The target is a chemokine interleukin-8-like domain-containing protein from Siluroidei.

Target sequence: MLRKLKNTDATMSNAVAALLVFTALLWNNAQAFSNNAADCCLTTTDTFVPRRIVESYIIQTIESGCPIPATVFITKRNRKLCSPPANDLRYPWVMKLIEYMDNRNSKSKGAQ

Starting nanobody (VHH), numbered sequentially along the chain: QVQLQESGGGLVQPGGSLRLSCAASGSIDDVSLMGWYRQAPGKQREPVAISAKRGGAIYAEPVKGRFTISRDNAQNKVYLQMNSLKPEDTAVYYCWLISDDEEEPSWGQGTQVTVSS

Predicted structure:
Amino acid sequence: MLRKLKNTDATMSNAVAALLVFTALLWNNAQAFSNNAADCCLTTTDTFVPRRIVESYIIQTIESGCPIPATVFITKRNRKLCSPPANDLRYPWVMKLIEYMDNRNSKSKGAQ
Amino acid sequence: QVQLQESGGGLVQPGGSLRLSCAASGSIDDVSLMGWYRQAPGKQREPVAISAKRGGAIYAEPVKGRFTISRDNAQNKVYLQMNSLKPEDTAVYYCWLISDDEEEPSWGQGTQVTVSS
């Protein structure tokens, strides 16, 4: 009886550990999907973004599950700036900033 | 100082085609965007097409599928191929560019495009 409980406990402990790893993996994947959906810009502003403060950018599209198209600039202080999409002809500075950042990233990657 | 010179404007019948050219000269730093604006009589200047250095192009909705922008980065030239022209396309067409280090564009003097029977 005691030996049978030990073997059952070890088998159940392995199954519980596998289940915990499985649920943690599923939970982490759900967190990744939720974070992407929760990070969408809901509006944009036409405020000019200086290139000296920007670290990276993300192209937000309706196809990626967001409600509006936008350009999301990430500052060096990790702040999210919701800017118009690059194809908005009223704000050519958005495409200009994207071009600048793409050129900078190409040179940085090529140097490594 | 950058100087922009447009060419290729003129009179054309509806359904016709024109190719506009613009050459940039002078003290040209790294050019980021080049493009075309137009101004019809009694209207505000409006964007037509913008070309990015790395090949991206944006078109105003009324010209999509009819106009094609291209650029020659080595010669600092930009072109606008205008097909299926309509009377509504009648305007003065202005070349413009903006360099990486500047926030204000440089403008050409304009070339007249007239679409009429």
């Amino acid at each position: 009886m005691l030996r049978k409980l030990k073997n059952t406990d070890a088998t159940m402990s392995n199954a519980v550990a596998a289940l915990l790893v499985f649920t943690a993996l599923l939970w982490n994947n759900a967190q990744a999907f939720s974070n992407n959906a929760a990070d969408c810009c809901l509006t944009t502003t036409d405020t000019f973004v200086p290139r000296r403060i920007v670290e990276s950018y993300i192209i937000q599209t309706i196809e990626s599950g967001c409600p509006i198209p936008a350009t999301v600039f990430i500052t060096k202080r990790n702040r999210k700036l919701c800017s118009p999409p690059a194809n908005d002809l009223r704000y050519p500075w958005v495409m200009k900033l994207i071009e600048y950042m793409d050129n900078r990233n190409s040179k940085s990657k090529g140097a490594q | 100082q950058v100087q922009l010179q447009e060419s290729g404007g003129g009179l054309v019948q509806p359904g016709g085609s024109l190719r506009l050219s613009c050459a940039a000269s002078g003290s040209i730093d790294d050019v980021s965007l080049m493009g075309w604006y137009r101004q019809a009589p009694g209207k505000q200047r409006e964007p037509v097409a913008i070309s990015a250095k790395r090949g991206g192009a944006i078109y105003a909705e009324p010209v999509k599928g009819r106009f094609t922008i291209s650029r020659d980065n080595a010669q600092n030239k930009v072109y606008l191929q205008m097909n299926s022209l309509k009377p509504e396309d009648t305007a003065v067409y202005y070349c413009w560019l903006i360099s990486d280090d500047e926030e204000e564009p440089s403008w050409g003097q304009g070339t007249q495009v007239t679409v009429s029977s």

All structures and binding effects described here are computed, not measured, and may be mistaken.

## Mutant 1: R54F, D101E, E103D

Binder Arg54, in CDR2, lies against target Glu99 and Asn103, hydrogen-bonding to both (a backbone bond for Glu99). In CDR3, Asp101 grazes target Arg51 and Glu103 grazes target Phe48. Predicted affinity is essentially unchanged, so the starting sequence remains the working design. Phe54 keeps the backbone bond and the packing on Asn103, Glu101 has no lasting contact, and Asp103 rests on Phe48. Arginine seems dispensable at 54, although the mutations could offset one another.

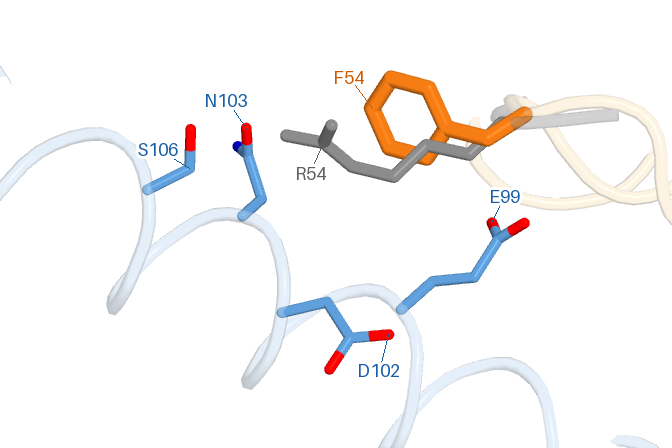
R54F near target Glu99, Asp102, Asn103 and Ser106, with the old side chain gray, the new one orange and target residues blue. The close-ups each come from a single predicted structure, whose polar contacts are dashed; the discussion ignores those that don't recur across predictions.

## Mutant 2: K53H

Lys53, in the binder's CDR2, only brushes target Glu99. The mutant underperforms in silico and is dropped. No reliable binding mode emerges. Losing a positive charge near the glutamate may matter, but so faint a contact does not explain the result.

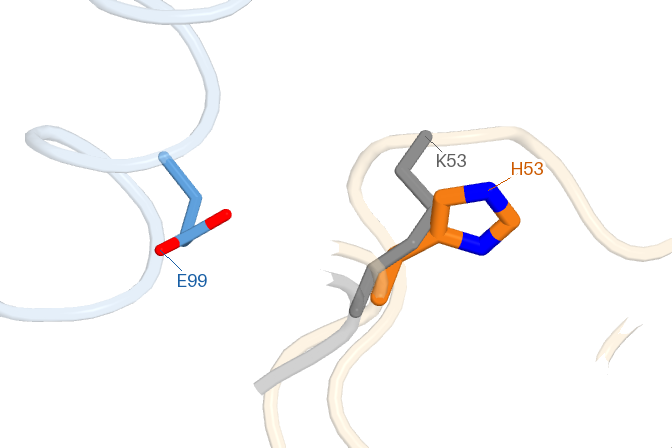
K53H beside target Glu99.

## Mutant 3: L33Y

Binder Leu33, in CDR1, sits against Pro92, Met95 and Lys96 of a target helix. With tyrosine, predicted affinity is much lower, and leucine stays. The complex cannot be modelled with confidence. A long, rigid ring with a polar tip plausibly fits this largely nonpolar patch poorly.

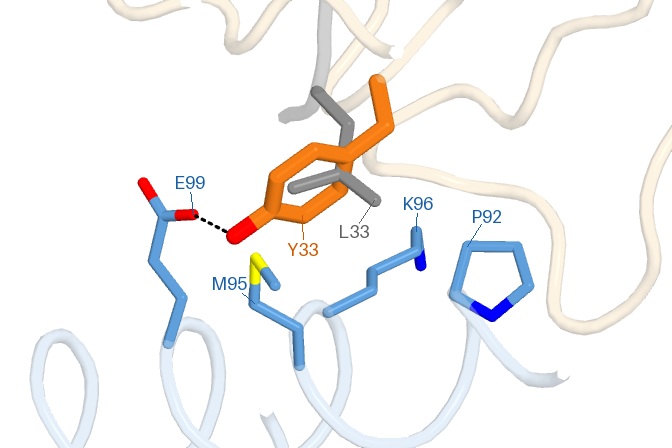
L33Y with target Pro92, Met95, Lys96 and Glu99.

## Mutant 4: S99F

Binder Ser99, in CDR3, forms a backbone hydrogen bond with target Lys96. Phenylalanine lowers predicted affinity and is not kept. The mutant's placement is uncertain. A backbone bond need not depend on the side chain, so any effect may be indirect, through the shape of the loop.

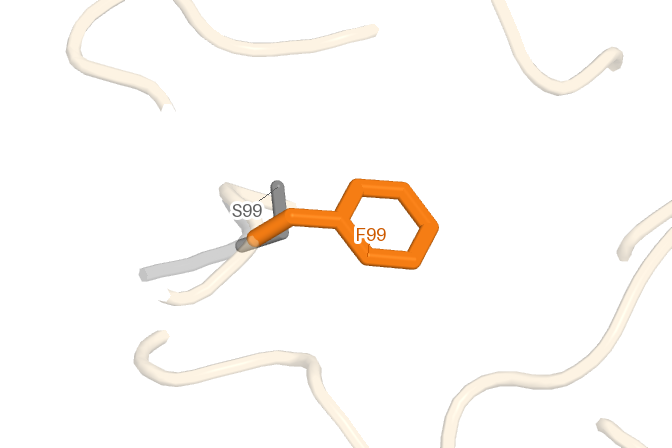
S99F, with no target residue close enough to be drawn.

## Mutant 5: L33G

This mutation removes the binder side chain that contacts target Pro92, Met95 and Lys96. The mutant underperforms the working design in silico and is set aside. Its docking is unresolved, but glycine presumably leaves the patch uncovered. Together with L33Y, this suggests a preference for a medium-sized hydrophobic residue.

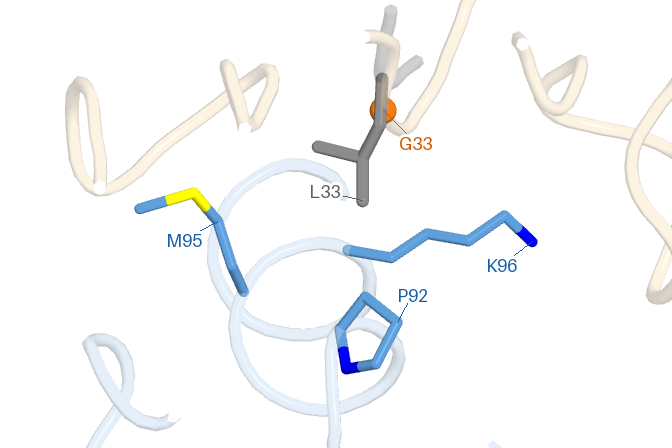
L33G laid onto the earlier design's pose, with target Pro92, Met95 and Lys96.

## Mutant 6: G55H

Gly55, in the binder's CDR2, makes no lasting contact with the target. Histidine gives a much higher predicted affinity, and this mutant becomes the working design. His55 packs against target Met95, Ile98 and Glu99, makes a backbone hydrogen bond with Glu99, and hydrogen-bonds to Asp102. Nearby, binder Lys53 gains a backbone bond with Glu99 and Arg54 reaches Asp102, while Ile58 loses contact with Met95.

The gain probably reflects the dual character of imidazole. Its ring can cover nonpolar helix surface while a nitrogen engages a carboxylate, and glycine offers neither.

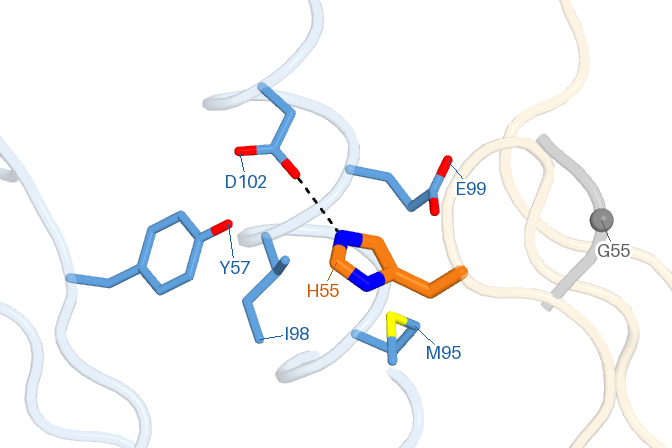
G55H with target Tyr57, Met95, Ile98, Glu99 and Asp102, the old binder laid onto the new pose.

## Mutant 7: D30E

Binder Asp30, in CDR1, has no persistent target partner. Predicted affinity holds level, and the working design keeps aspartate. Glu30 finds no partner either, as might be expected when the same charge is extended slightly at a position outside the interface.

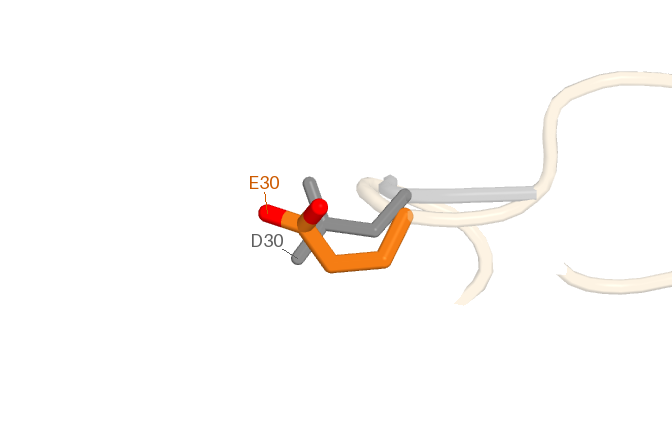
D30E, with no target residue near enough to be shown.

## Mutant 8: A52H

Binder Ala52, in CDR2, is tucked against target Met95 and Glu99. The mutant underperforms by a wide margin in silico, so alanine is retained. His52 touches only Met95. Binder Lys53 and Arg54 lose their backbone bonds with Glu99, and Arg54 no longer packs on it. New hydrogen bonds, from binder Ser32 to Glu99 and from binder Tyr37 to the backbone of target Leu89 and Arg90, evidently do not compensate. The ring is probably too large here and displaces CDR2 from the helix.

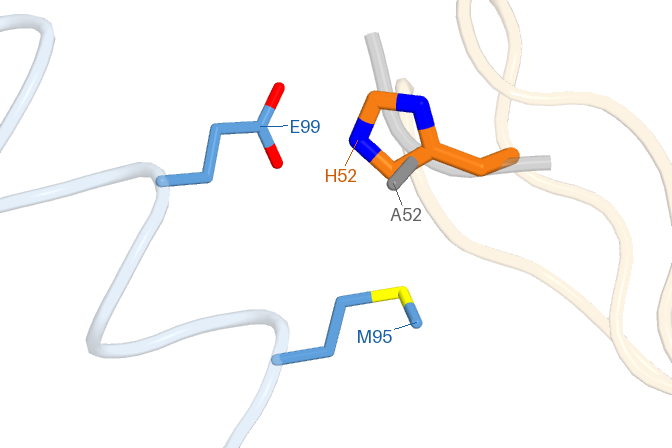
A52H with target Met95 and Glu99.

## Mutant 9: K53G, R54Q, S99T

In the working design, Lys53 and Arg54 both make backbone bonds with target Glu99. Arg54 also packs on Glu99, Asp102 and Asn103 and hydrogen-bonds to Asn103, while binder Ser99 now only skims target Lys96. Predicted affinity is far lower, and none of the mutations is kept. There is no dependable model of the complex. A more flexible, less positive CDR2 may suit this acidic surface poorly, but the contributions cannot be separated.

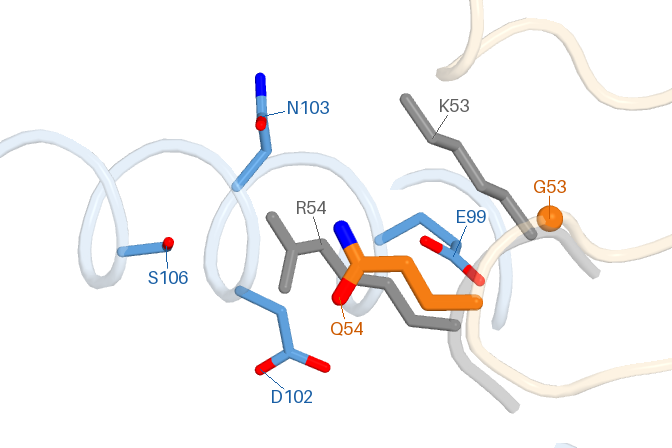
R54Q and K53G with target Glu99, Asp102, Asn103 and Ser106.

## Mutant 10: S32N, L33S, R54K

In CDR1, binder Ser32 now rests on target Glu99, and Leu33 covers Pro92, Met95 and Lys96. Binder Arg54 spans target Glu99, Asp102 and Asn103. This combination strongly underperforms in silico and is discarded. It yields no trustworthy arrangement of the two chains. Loss of the leucine is a reasonable suspect, given the earlier substitutions at 33, though the other mutations may contribute.

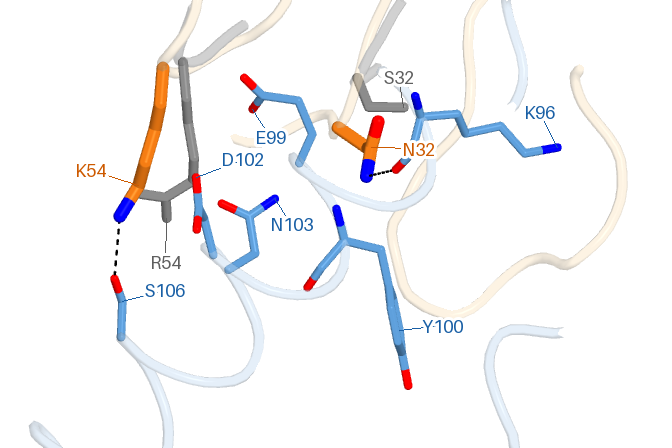
R54K and S32N with target Lys96, Glu99, Tyr100, Asp102, Asn103 and Ser106.

## Mutant 11: I98L

Binder Ile98, in CDR3, leans on target Lys96. The mutant performs on a par with the working design in silico and is not adopted. Leu98 contacts target Pro92 and Trp93 as well as Lys96, and binder Val31 comes against target Glu99, Tyr100 and Asn103. Either aliphatic isomer appears adequate, and a broader footprint does not necessarily raise predicted affinity.

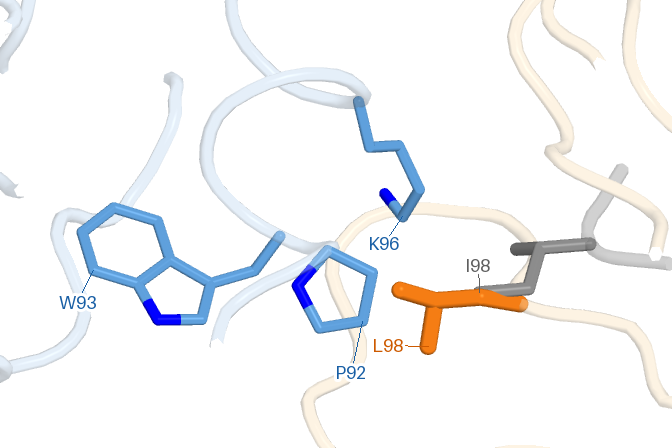
I98L with target Pro92, Trp93 and Lys96.

## Mutant 12: A52G, R54V, I98K

Binder Ala52 touches target Met95 and Glu99, Arg54 lies along Glu99, Asp102 and Asn103, and binder Ile98 meets target Lys96. Much lower predicted affinity leaves the working design as it was. The binding mode is undetermined. Lys98 would put a positive charge beside the target's lysine, Gly52 would remove packing, and Val54 would have less reach. Any of these could be responsible.

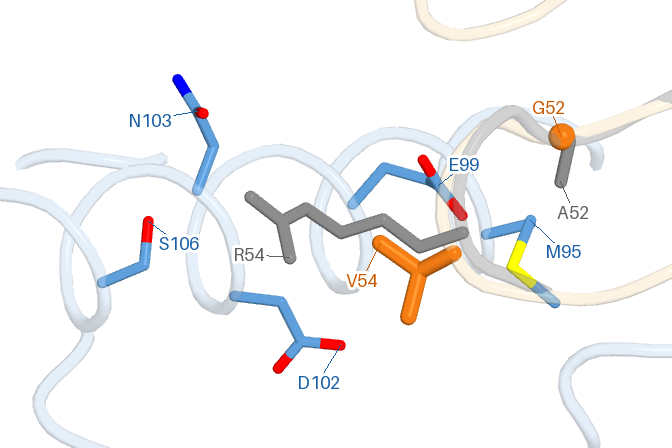
R54V and A52G laid onto the earlier design's pose, with target Met95, Glu99, Asp102, Asn103 and Ser106.

## Mutant 13: S32T

Binder Ser32 contacts target Glu99. The threonine mutant outperforms the working design in silico and replaces it. Thr32 packs on both Lys96 and Glu99, and binder Asp100 gains a salt bridge with target Arg51. The added methyl group likely fills space beside the aliphatic parts of the lysine and glutamate while preserving the hydroxyl. The salt bridge may follow from a small shift in seating.

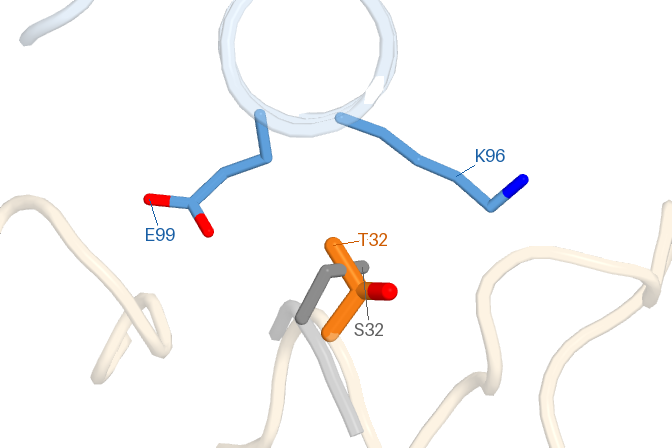
S32T with target Lys96 and Glu99.

## Mutant 14: Y59F

Binder Tyr59, in CDR2, makes marginal contact with Leu89 in a target loop. Removing its hydroxyl has no appreciable effect on predicted affinity, and tyrosine stays. Phe59 is equally peripheral to Leu89, suggesting that the hydroxyl contributes little to the interface.

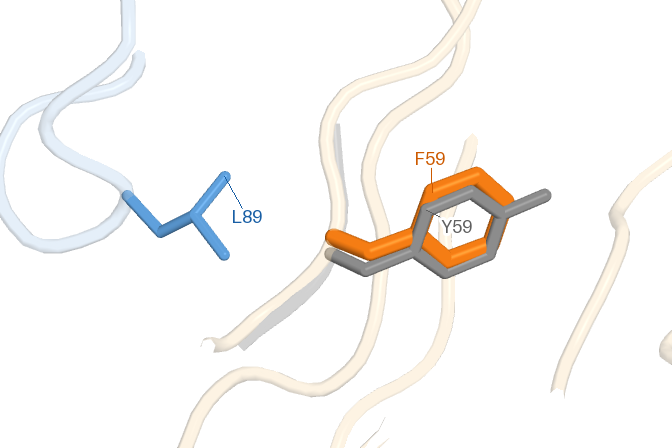
Y59F beside target Leu89.

## Mutant 15: E103V

Binder Glu103, in CDR3, has no stable target contact in the working design. The mutant neither outperforms nor underperforms in silico, and is not carried forward. Val103 also stays clear of the target, which probably explains why losing the charge matters so little.

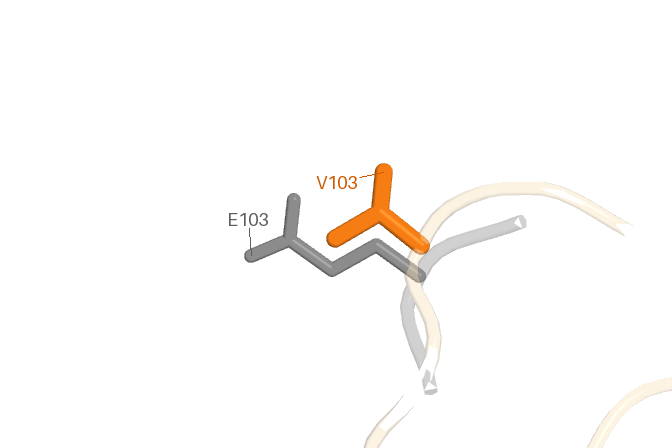
E103V, with no target residue within drawing range.

## Mutant 16: A52P, R54L, G56P

All of these lie in the binder's CDR2. Ala52 sits on target Met95 and Glu99, Arg54 runs along Glu99, Asp102 and Asn103, and Gly56 has no regular partner. Predicted affinity is higher, and the mutations enter the working design together.

Pro52 keeps the alanine's contacts. Leu54 retains the arginine's packing and its backbone bond with Glu99, but not the hydrogen bond to Asn103. Pro56 remains off the target. Binder His55 adds a hydrogen bond to Glu99 and packing on Asp102, while giving up packing on target Ile98 and Glu99. The prolines may stiffen the loop in a suitable shape, but no single mutation can be credited.

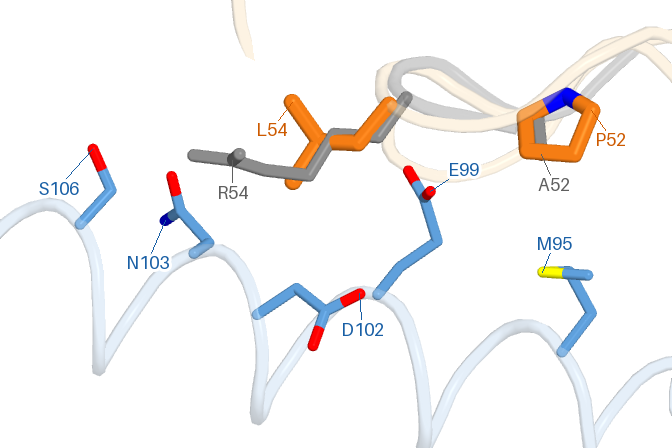
R54L and A52P with target Met95, Glu99, Asp102, Asn103 and Ser106.

## Final design and target preferences

The best design overall carries S32T, A52P, R54L, G55H and G56P. It greatly outperforms the starting nanobody in silico, and its interface is modelled with confidence.

Final sequence: QVQLQESGGGLVQPGGSLRLSCAASGSIDDVTLMGWYRQAPGKQREPVAISPKLHPAIYAEPVKGRFTISRDNAQNKVYLQMNSLKPEDTAVYYCWLISDDEEEPSWGQGTQVTVSS

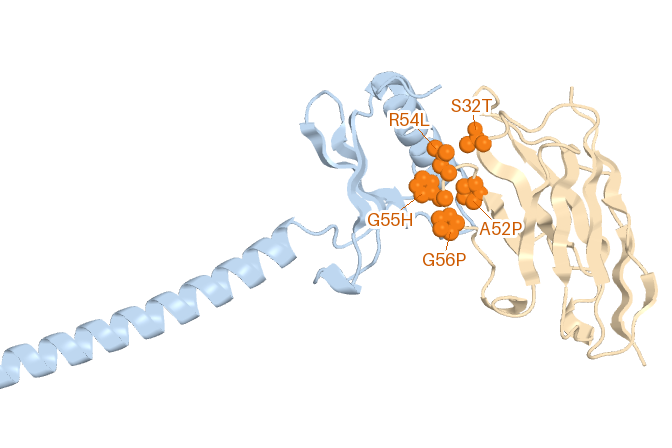
The whole final complex, with the target pale blue, the binder pale orange and side chains that differ from the start as orange spheres.

The predictions favor a binder that covers the target's helical surface from Pro92 to Asn103. In CDR1, they favor leucine at 33 against Pro92, Met95 and Lys96, and threonine at 32 against Lys96 and Glu99. In CDR2, the largest gain comes from histidine at 55, which combines packing on Met95 with hydrogen bonds to the acidic Glu99 and Asp102. Position 52 suits a compact residue, alanine or proline, and lysine is preferred to histidine at 53. Position 54 needs no charge, since designs with leucine or phenylalanine there keep the backbone bond with Glu99.

In CDR3, an aliphatic residue at 98 suits target Lys96. Binder Asp100 and Glu102 make backbone bonds with that lysine, and Asp100 pairs with target Arg51. Binder Pro47, Ile50 and Ile58 cover target Leu89, although these positions and the Asp100 and Glu102 pair remain untested.

The substitutions tried at binder positions 30, 59 and 103 make little computed difference. The predictions argue against enlarging or stripping Leu33, placing a bulky aromatic ring at 52 or at binder position 99, and disturbing the backbone bonds between CDR2 and target Glu99.